# Mutating a helical minibinder against ATP synthase subunit delta

The starting design was a 66-residue minibinder that laid its second and third helices against a mostly helical patch of ATP synthase subunit delta from Bacillota. All structures and outcomes described here were computed from models of the interface, and none was measured.

Target sequence, possibly a single domain of the protein: MLRGAVARRYAQALYEIAQEKNALEAMEQELKGVAEAIEGTRELQKVLYHPQVLPGEKKNLLKALFTDKVSDETLNFLGLVVDKRRENYIAGIAAEFSVLANEARGKVAAEVTTAIEIDEKQKQELVKVASRMAGKEVEPTFGVDPSLIGGVVVRIGSKVIDGSIKTRLATIKSRLMSKTS

Starting binder sequence: DPDDDTDFDAIYERAKSMSPEERRRAYIPLLVILFRMRRSGRSGRAARERLRAARRALAVLAKGFQ

Binder helix 2 made most of the contacts. Its Tyr27, Ile28, Leu31 and Phe35 covered a hydrophobic stretch formed by target Leu44, Val47, Leu61, Leu65 and Phe66, and its Arg38 and Arg39 added hydrogen bonds at one end. From helix 3, Arg55 and Leu58 met target Glu43, while binder Phe65 reached the target loop carrying His50 and Val53. Each new design was built on, and compared with, the best one so far, called the template.

## Ile28Met

With Ile28Met swapped in, the design ended up a stronger predicted binder. On binder helix 2, isoleucine had rested against target Val47 and Leu61. Methionine kept Val47 and reached target Glu57, although later models placed it back on Leu61. A longer, unbranched side chain may adapt more easily to this surface. This design became the template.

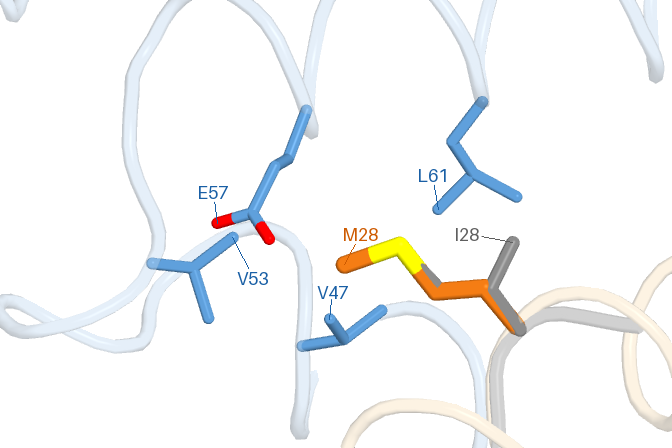
Ile28Met beside target Val47, Val53, Glu57 and Leu61, with the old side chain in gray, the new one in orange and target residues in blue. Here and below, any dashes link polar atoms that lie close in one sampled model; only those that persist from model to model count as bonds in the text.

## Phe65Leu

Introducing Phe65Leu left predicted binding about where it was. At the end of binder helix 3, the ring had touched target Val47, His50 and Val53, whereas leucine lay against target Lys46 and Val47. The backbone hydrogen bond to His50 survived, which may explain why the ring was dispensable. The template kept phenylalanine.

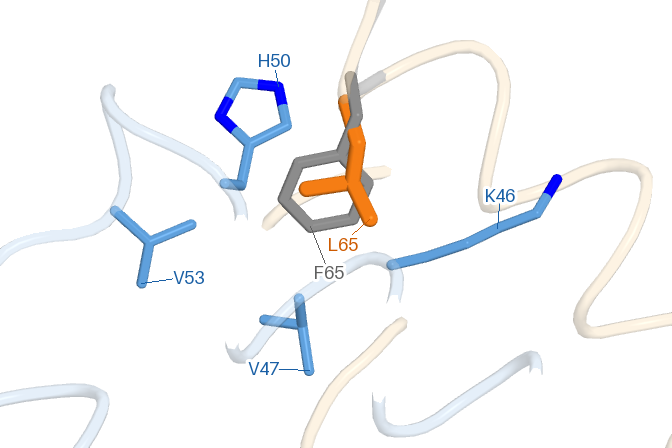
Phe65Leu with target Lys46, Val47, His50 and Val53.

## Gly64Pro and Phe65Leu

The computed effect of Gly64Pro plus Phe65Leu on affinity was detrimental. Binder Gly64 had made no steady contact, and proline only grazed target His50. Binder Leu65 held the backbone hydrogen bond but no longer packed against the target, while binder Met28 gained target Leu61. Since leucine alone had been tolerated, proline was the likely cause, perhaps by distorting the end of helix 3. Neither mutation was kept.

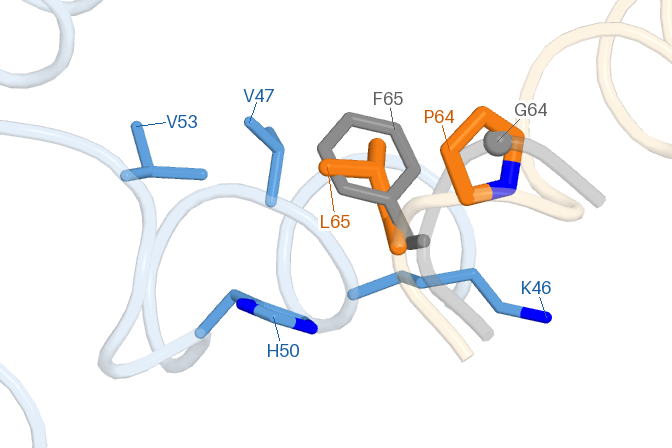
Gly64Pro and Phe65Leu near target Lys46, Val47, His50 and Val53.

## Phe35Trp

When it came to Phe35Trp, modelled binding worsened sharply. In the template, this helix 2 phenylalanine sat among target Ala37, Thr41, Leu44 and Leu65. Tryptophan traded Thr41 for target Phe66, and binder Arg39 lost its hydrogen bond to the backbone of target Leu65. The larger indole probably could not fit without displacing its neighbours, and Phe35 stayed.

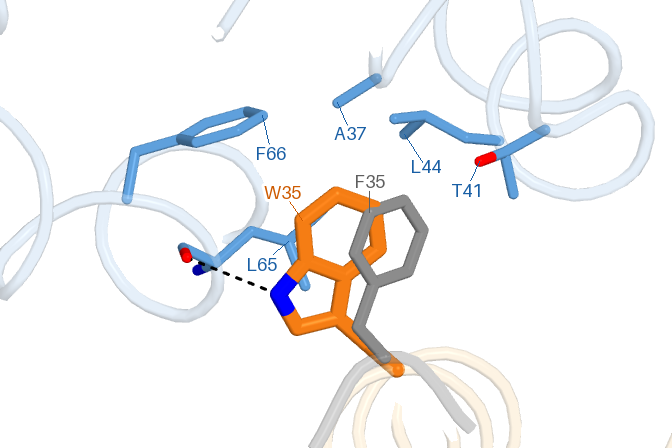
Phe35Trp among target Ala37, Thr41, Leu44, Leu65 and Phe66.

## Arg38Leu and Arg39Trp

The affinity of the design carrying Arg38Leu and Arg39Trp was estimated to be higher than the template's. On binder helix 2, Arg38 had hydrogen-bonded to target Thr41, and leucine made no lasting contact. Binder Arg39 had bonded to the backbone of target Leu65 but also lay against target Lys69, a like charge. Tryptophan instead packed against target Leu65, Phe66 and Lys69.

Relief of repulsion and added hydrophobic burial plausibly outweighed the lost hydrogen bonds, though this design alone could not divide the credit. Both mutations were carried forward.

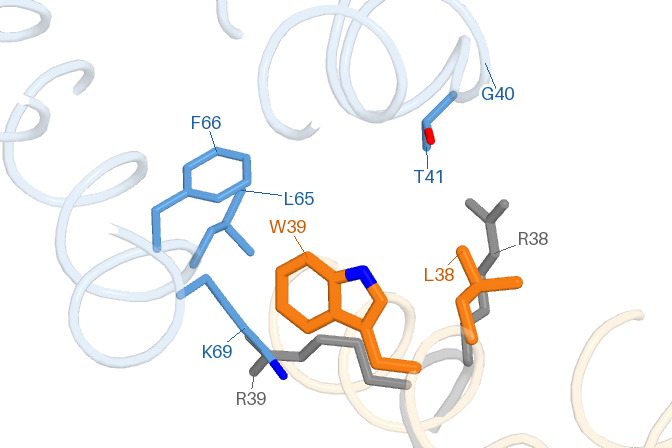
Arg38Leu and Arg39Trp with target Gly40, Thr41, Leu65, Phe66 and Lys69.

## Thr6Ile and Arg24Leu

Swapping in Thr6Ile and Arg24Leu gave a stronger binder in the prediction. Position 6, in a binder loop, had no steady target contact before or after. Arg24 on helix 2 had none either, but leucine settled onto target Val53, which binder Phe65 ceased to touch. That hydrophobic contact is the visible candidate for the gain, but the mutations were never separated. Both entered the template.

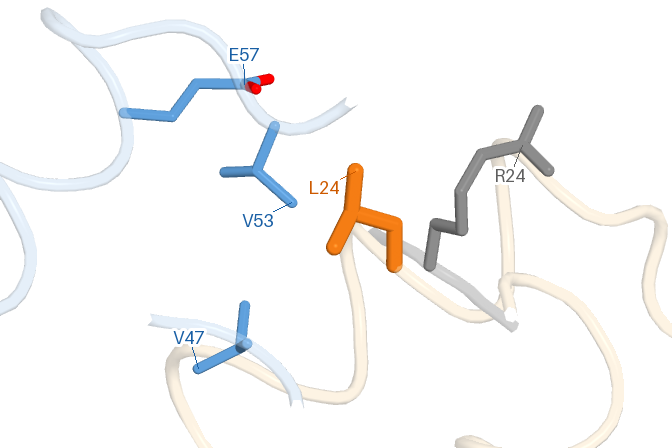
Arg24Leu near target Val47, Val53 and Glu57.

## Leu31Pro

Introducing Leu31Pro greatly lowered predicted binding. From the middle of binder helix 2, leucine had contacted target Glu43, Leu44 and Leu61, and proline fell short of Leu61. Binder Met28 also lost target Val47 and Leu61, and binder Phe35 lost target Thr41, despite new contacts from binder Tyr27 and Val32. Proline lacks the amide hydrogen that a helix needs, so it probably disturbed the whole binding face. The mutation was dropped.

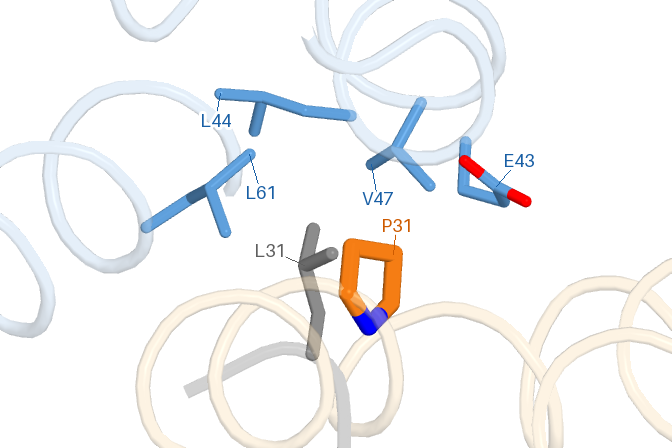
Leu31Pro facing target Glu43, Leu44, Val47 and Leu61.

## Tyr27Lys

The expected effect of Tyr27Lys on affinity was severely detrimental. This helix 2 tyrosine had lain across target Glu43 and Val47 and hydrogen-bonded to the Glu43 backbone. With lysine, the binder could not be placed reliably, so there were no new contacts to interpret. A positive charge near the glutamate was apparently no substitute for the ring and its hydroxyl, and the template was unchanged.

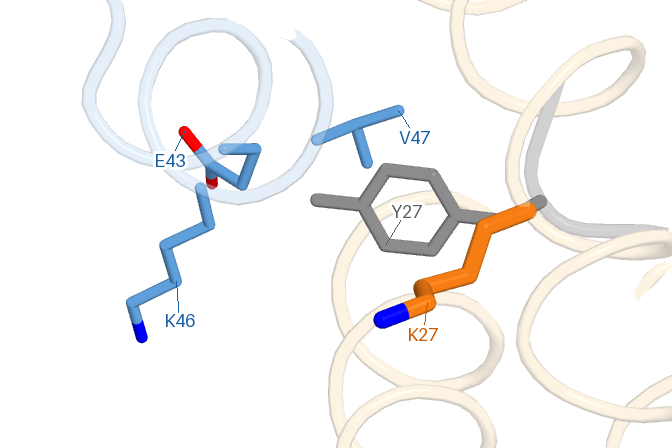
Tyr27Lys with target Glu43, Lys46 and Val47.

## Leu31Tyr and Leu58Gly

For Leu31Tyr combined with Leu58Gly, computed binding became far worse. Binder Leu31 had packed against target Glu43, Leu44 and Leu61, and binder Leu58 against Glu43 from helix 3. The new design had no trustworthy position on the target. Tyrosine may have crowded the interface, and glycine may have left a hole and loosened its helix, but neither could be blamed individually. Both were discarded.

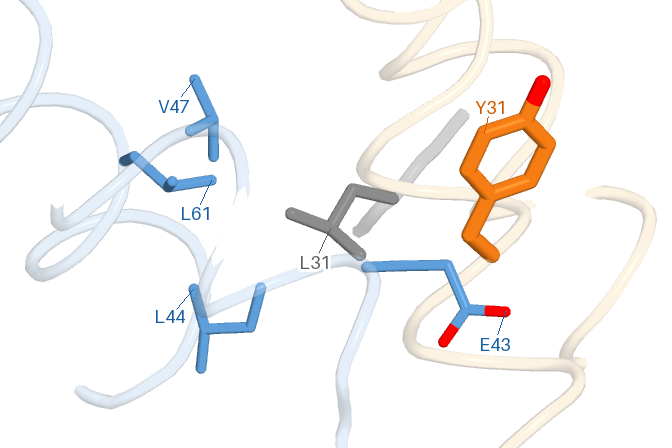
Leu31Tyr, overlaid on the template's pose, with target Glu43, Leu44, Val47 and Leu61.

## Tyr27Arg and Leu58Val

With Tyr27Arg and Leu58Val, affinity was estimated to be far below the template's. Both original binder residues had touched target Glu43, and without them the modelling settled on no convincing arrangement. The result echoed lysine at position 27, although the shorter, branched valine could also have contributed. Neither was retained.

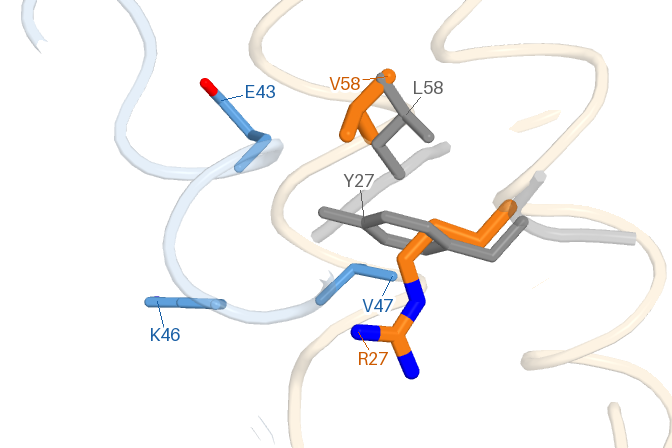
Tyr27Arg and Leu58Val beside target Glu43, Lys46 and Val47.

## Leu34His and Gln66Gly

Once Leu34His and Gln66Gly were swapped in, the design ended up a much weaker predicted binder. Leu34 on binder helix 2 had leaned on target Glu43, while histidine found no steady partner. The binder's terminal Gln66 had only brushed target Lys46 and His50, and glycine still brushed His50. The contacts pointed toward position 34 without proving it, and the template stood.

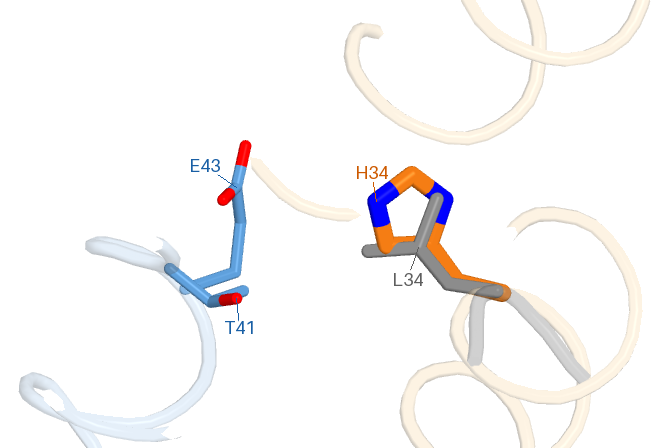
Leu34His, from the design also carrying Gln66Gly, near target Thr41 and Glu43.

## Arg55Gln

Introducing Arg55Gln lowered modelled binding. From binder helix 3, arginine had both packed against target Glu43 and formed a salt bridge with it. The shorter, neutral glutamine hardly reached that residue, suggesting that the glutamate is better served by a long, positively charged partner. Arg55 remained.

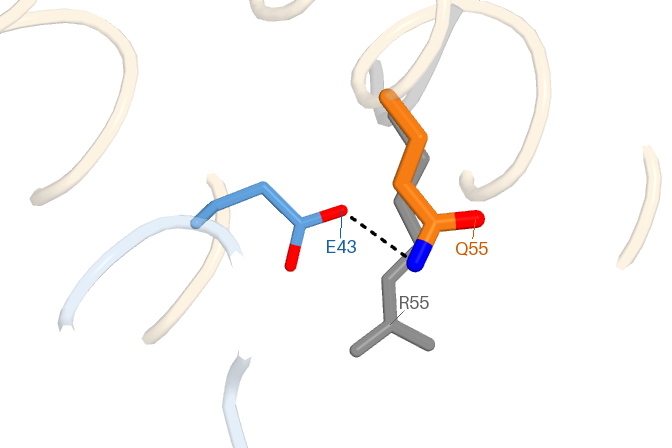
Arg55Gln opposite target Glu43.

## Leu34His

On its own, Leu34His had a strongly detrimental effect on predicted affinity. The contact with target Glu43 disappeared again. Binder Met28, Phe35 and Arg55 also lost packing against target Leu61, Ala37 and Glu43 respectively, while binder Val32 picked up target Ala64. Histidine was thus enough to cause a large loss without Gln66Gly, perhaps because a polar ring fits poorly where leucine had supported the surrounding packing. It was not kept.

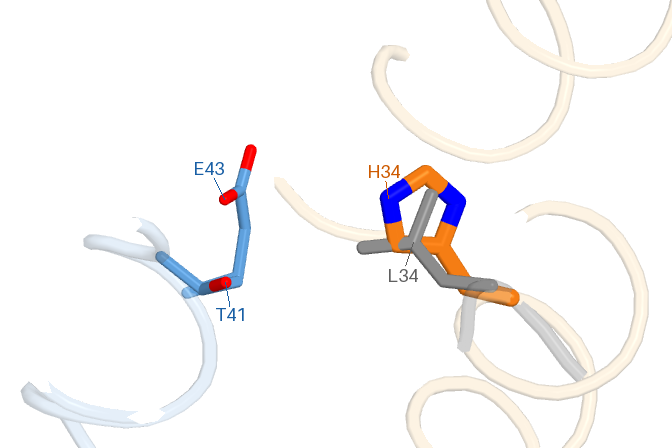
Leu34His alone, with target Thr41 and Glu43.

## Tyr27Leu and Leu58Ile

In the case of Tyr27Leu with Leu58Ile, predicted binding fell steeply. Binder Leu27 still touched target Val47 but lacked tyrosine's packing and hydrogen bond with target Glu43, which binder Ile58 continued to contact. Binder Met28 and Leu31 came away from target Leu61, and binder Leu34 from Glu43. New contacts from binder Val32 and Ala62 did not compensate. Hydrophobic character alone seemed insufficient at this pair of positions, and both mutations were set aside.

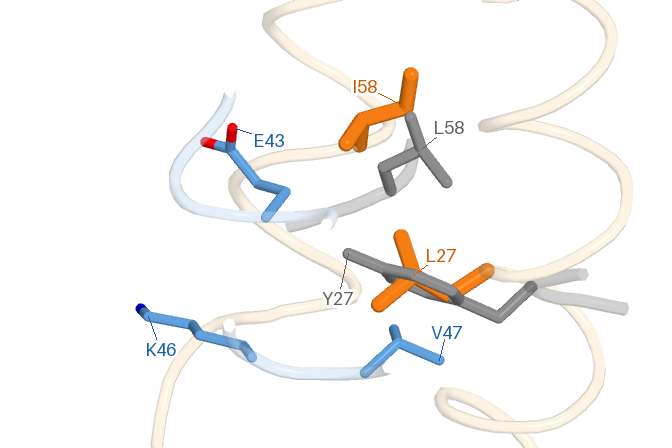
Tyr27Leu and Leu58Ile with target Glu43, Lys46 and Val47.

## Phe65Leu revisited

On the updated template, the Phe65Leu design's affinity was again estimated to be about unchanged. Phenylalanine had been touching target Val47 and His50. Leucine let go of Val47 but kept both the packing and the backbone hydrogen bond with His50. This supported the idea that the backbone matters more here than the ring does. The template retained Phe65.

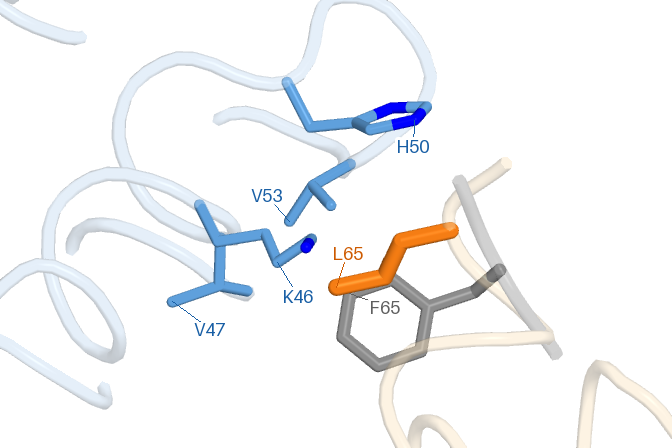
Phe65Leu in the updated template, beside target Lys46, Val47, His50 and Val53.

## Trp39Arg

Swapping arginine back in with Trp39Arg produced a weaker binder in the model. The hydrogen bond to the backbone of target Leu65 returned, but so did the like charge beside target Lys69, and packing against target Leu65 and Phe66 was lost. Because binder Leu38 stayed in place, this comparison isolated position 39 and showed tryptophan to be preferred in its own right. Trp39 was kept.

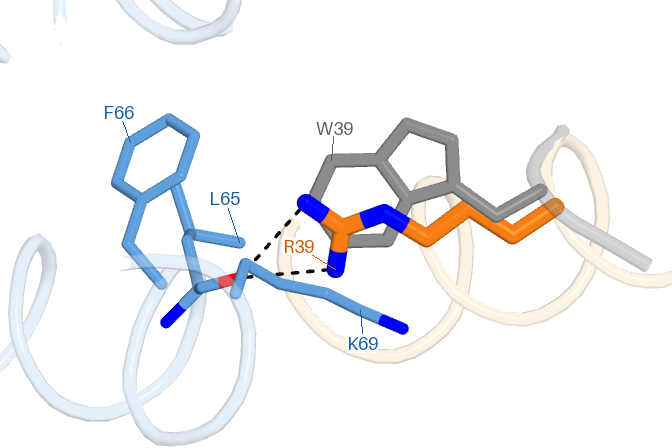
Trp39Arg against target Leu65, Phe66 and Lys69.

## Leu58Phe

Introducing Leu58Phe cut computed binding substantially. Both leucine and phenylalanine packed against target Glu43 from binder helix 3, so the contacts did not explain the loss. The ring may simply have been too bulky for the space. Leucine stayed.

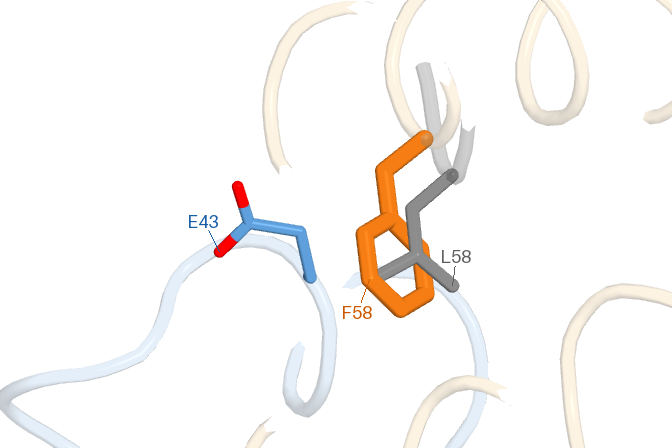
Leu58Phe next to target Glu43.

## Leu58Lys

The predicted effect of Leu58Lys on affinity was highly detrimental. Leucine had rested on target Glu43, and although lysine might seem a natural partner for that glutamate, no dependable binding mode emerged. Together with the phenylalanine result, this suggested that binder position 58 needs both leucine's size and its nonpolar character. The mutation was not adopted.

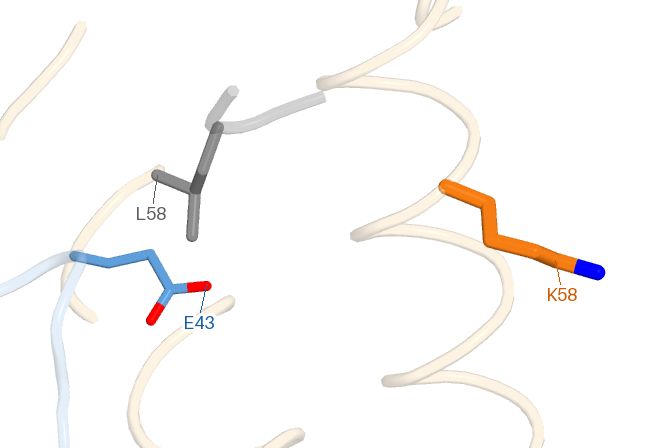
Leu58Lys, overlaid on the template's pose, with target Glu43.

## The resulting design

The best design overall carried Thr6Ile, Arg24Leu, Ile28Met, Arg38Leu and Arg39Trp. It was predicted to bind far better than the starting design, and its interface was modelled with confidence.

Its sequence: DPDDDIDFDAIYERAKSMSPEERLRAYMPLLVILFRMLWSGRSGRAARERLRAARRALAVLAKGFQ

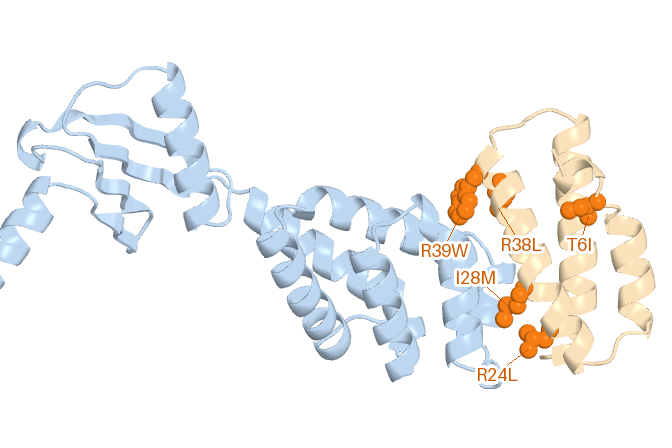
The whole final complex, with the target in pale blue, the binder in pale orange and side chains that differ from the start as orange spheres.

## What this target wants from a binder

The predictions favored a largely hydrophobic face on binder helix 2, with Met28 over target Val47 and Leu61, Leu31 at the centre, and Phe35 against target Leu44 and Leu65. At binder position 39, next to target Phe66 and Lys69, tryptophan did better than arginine despite giving up a hydrogen bond. Binder Leu24 extended this face to target Val53, though it was only tested with another mutation, as were Ile6 and Leu38.

They also favored enclosing target Glu43, with binder Tyr27 bonding to its backbone, Leu31, Leu34 and Leu58 packing around it, and Arg55 pairing with its charge. Every design that altered this group fared worse. Binder position 65 was more forgiving, accepting phenylalanine or leucine while its backbone bonded to target His50.

The models argued against proline in the binding helices, larger rings at binder positions 35 and 58, histidine at 34, and loss of the arginine at 55. They also disfavored replacing binder Tyr27 or Leu58 with a positive charge, however inviting the nearby glutamate looked.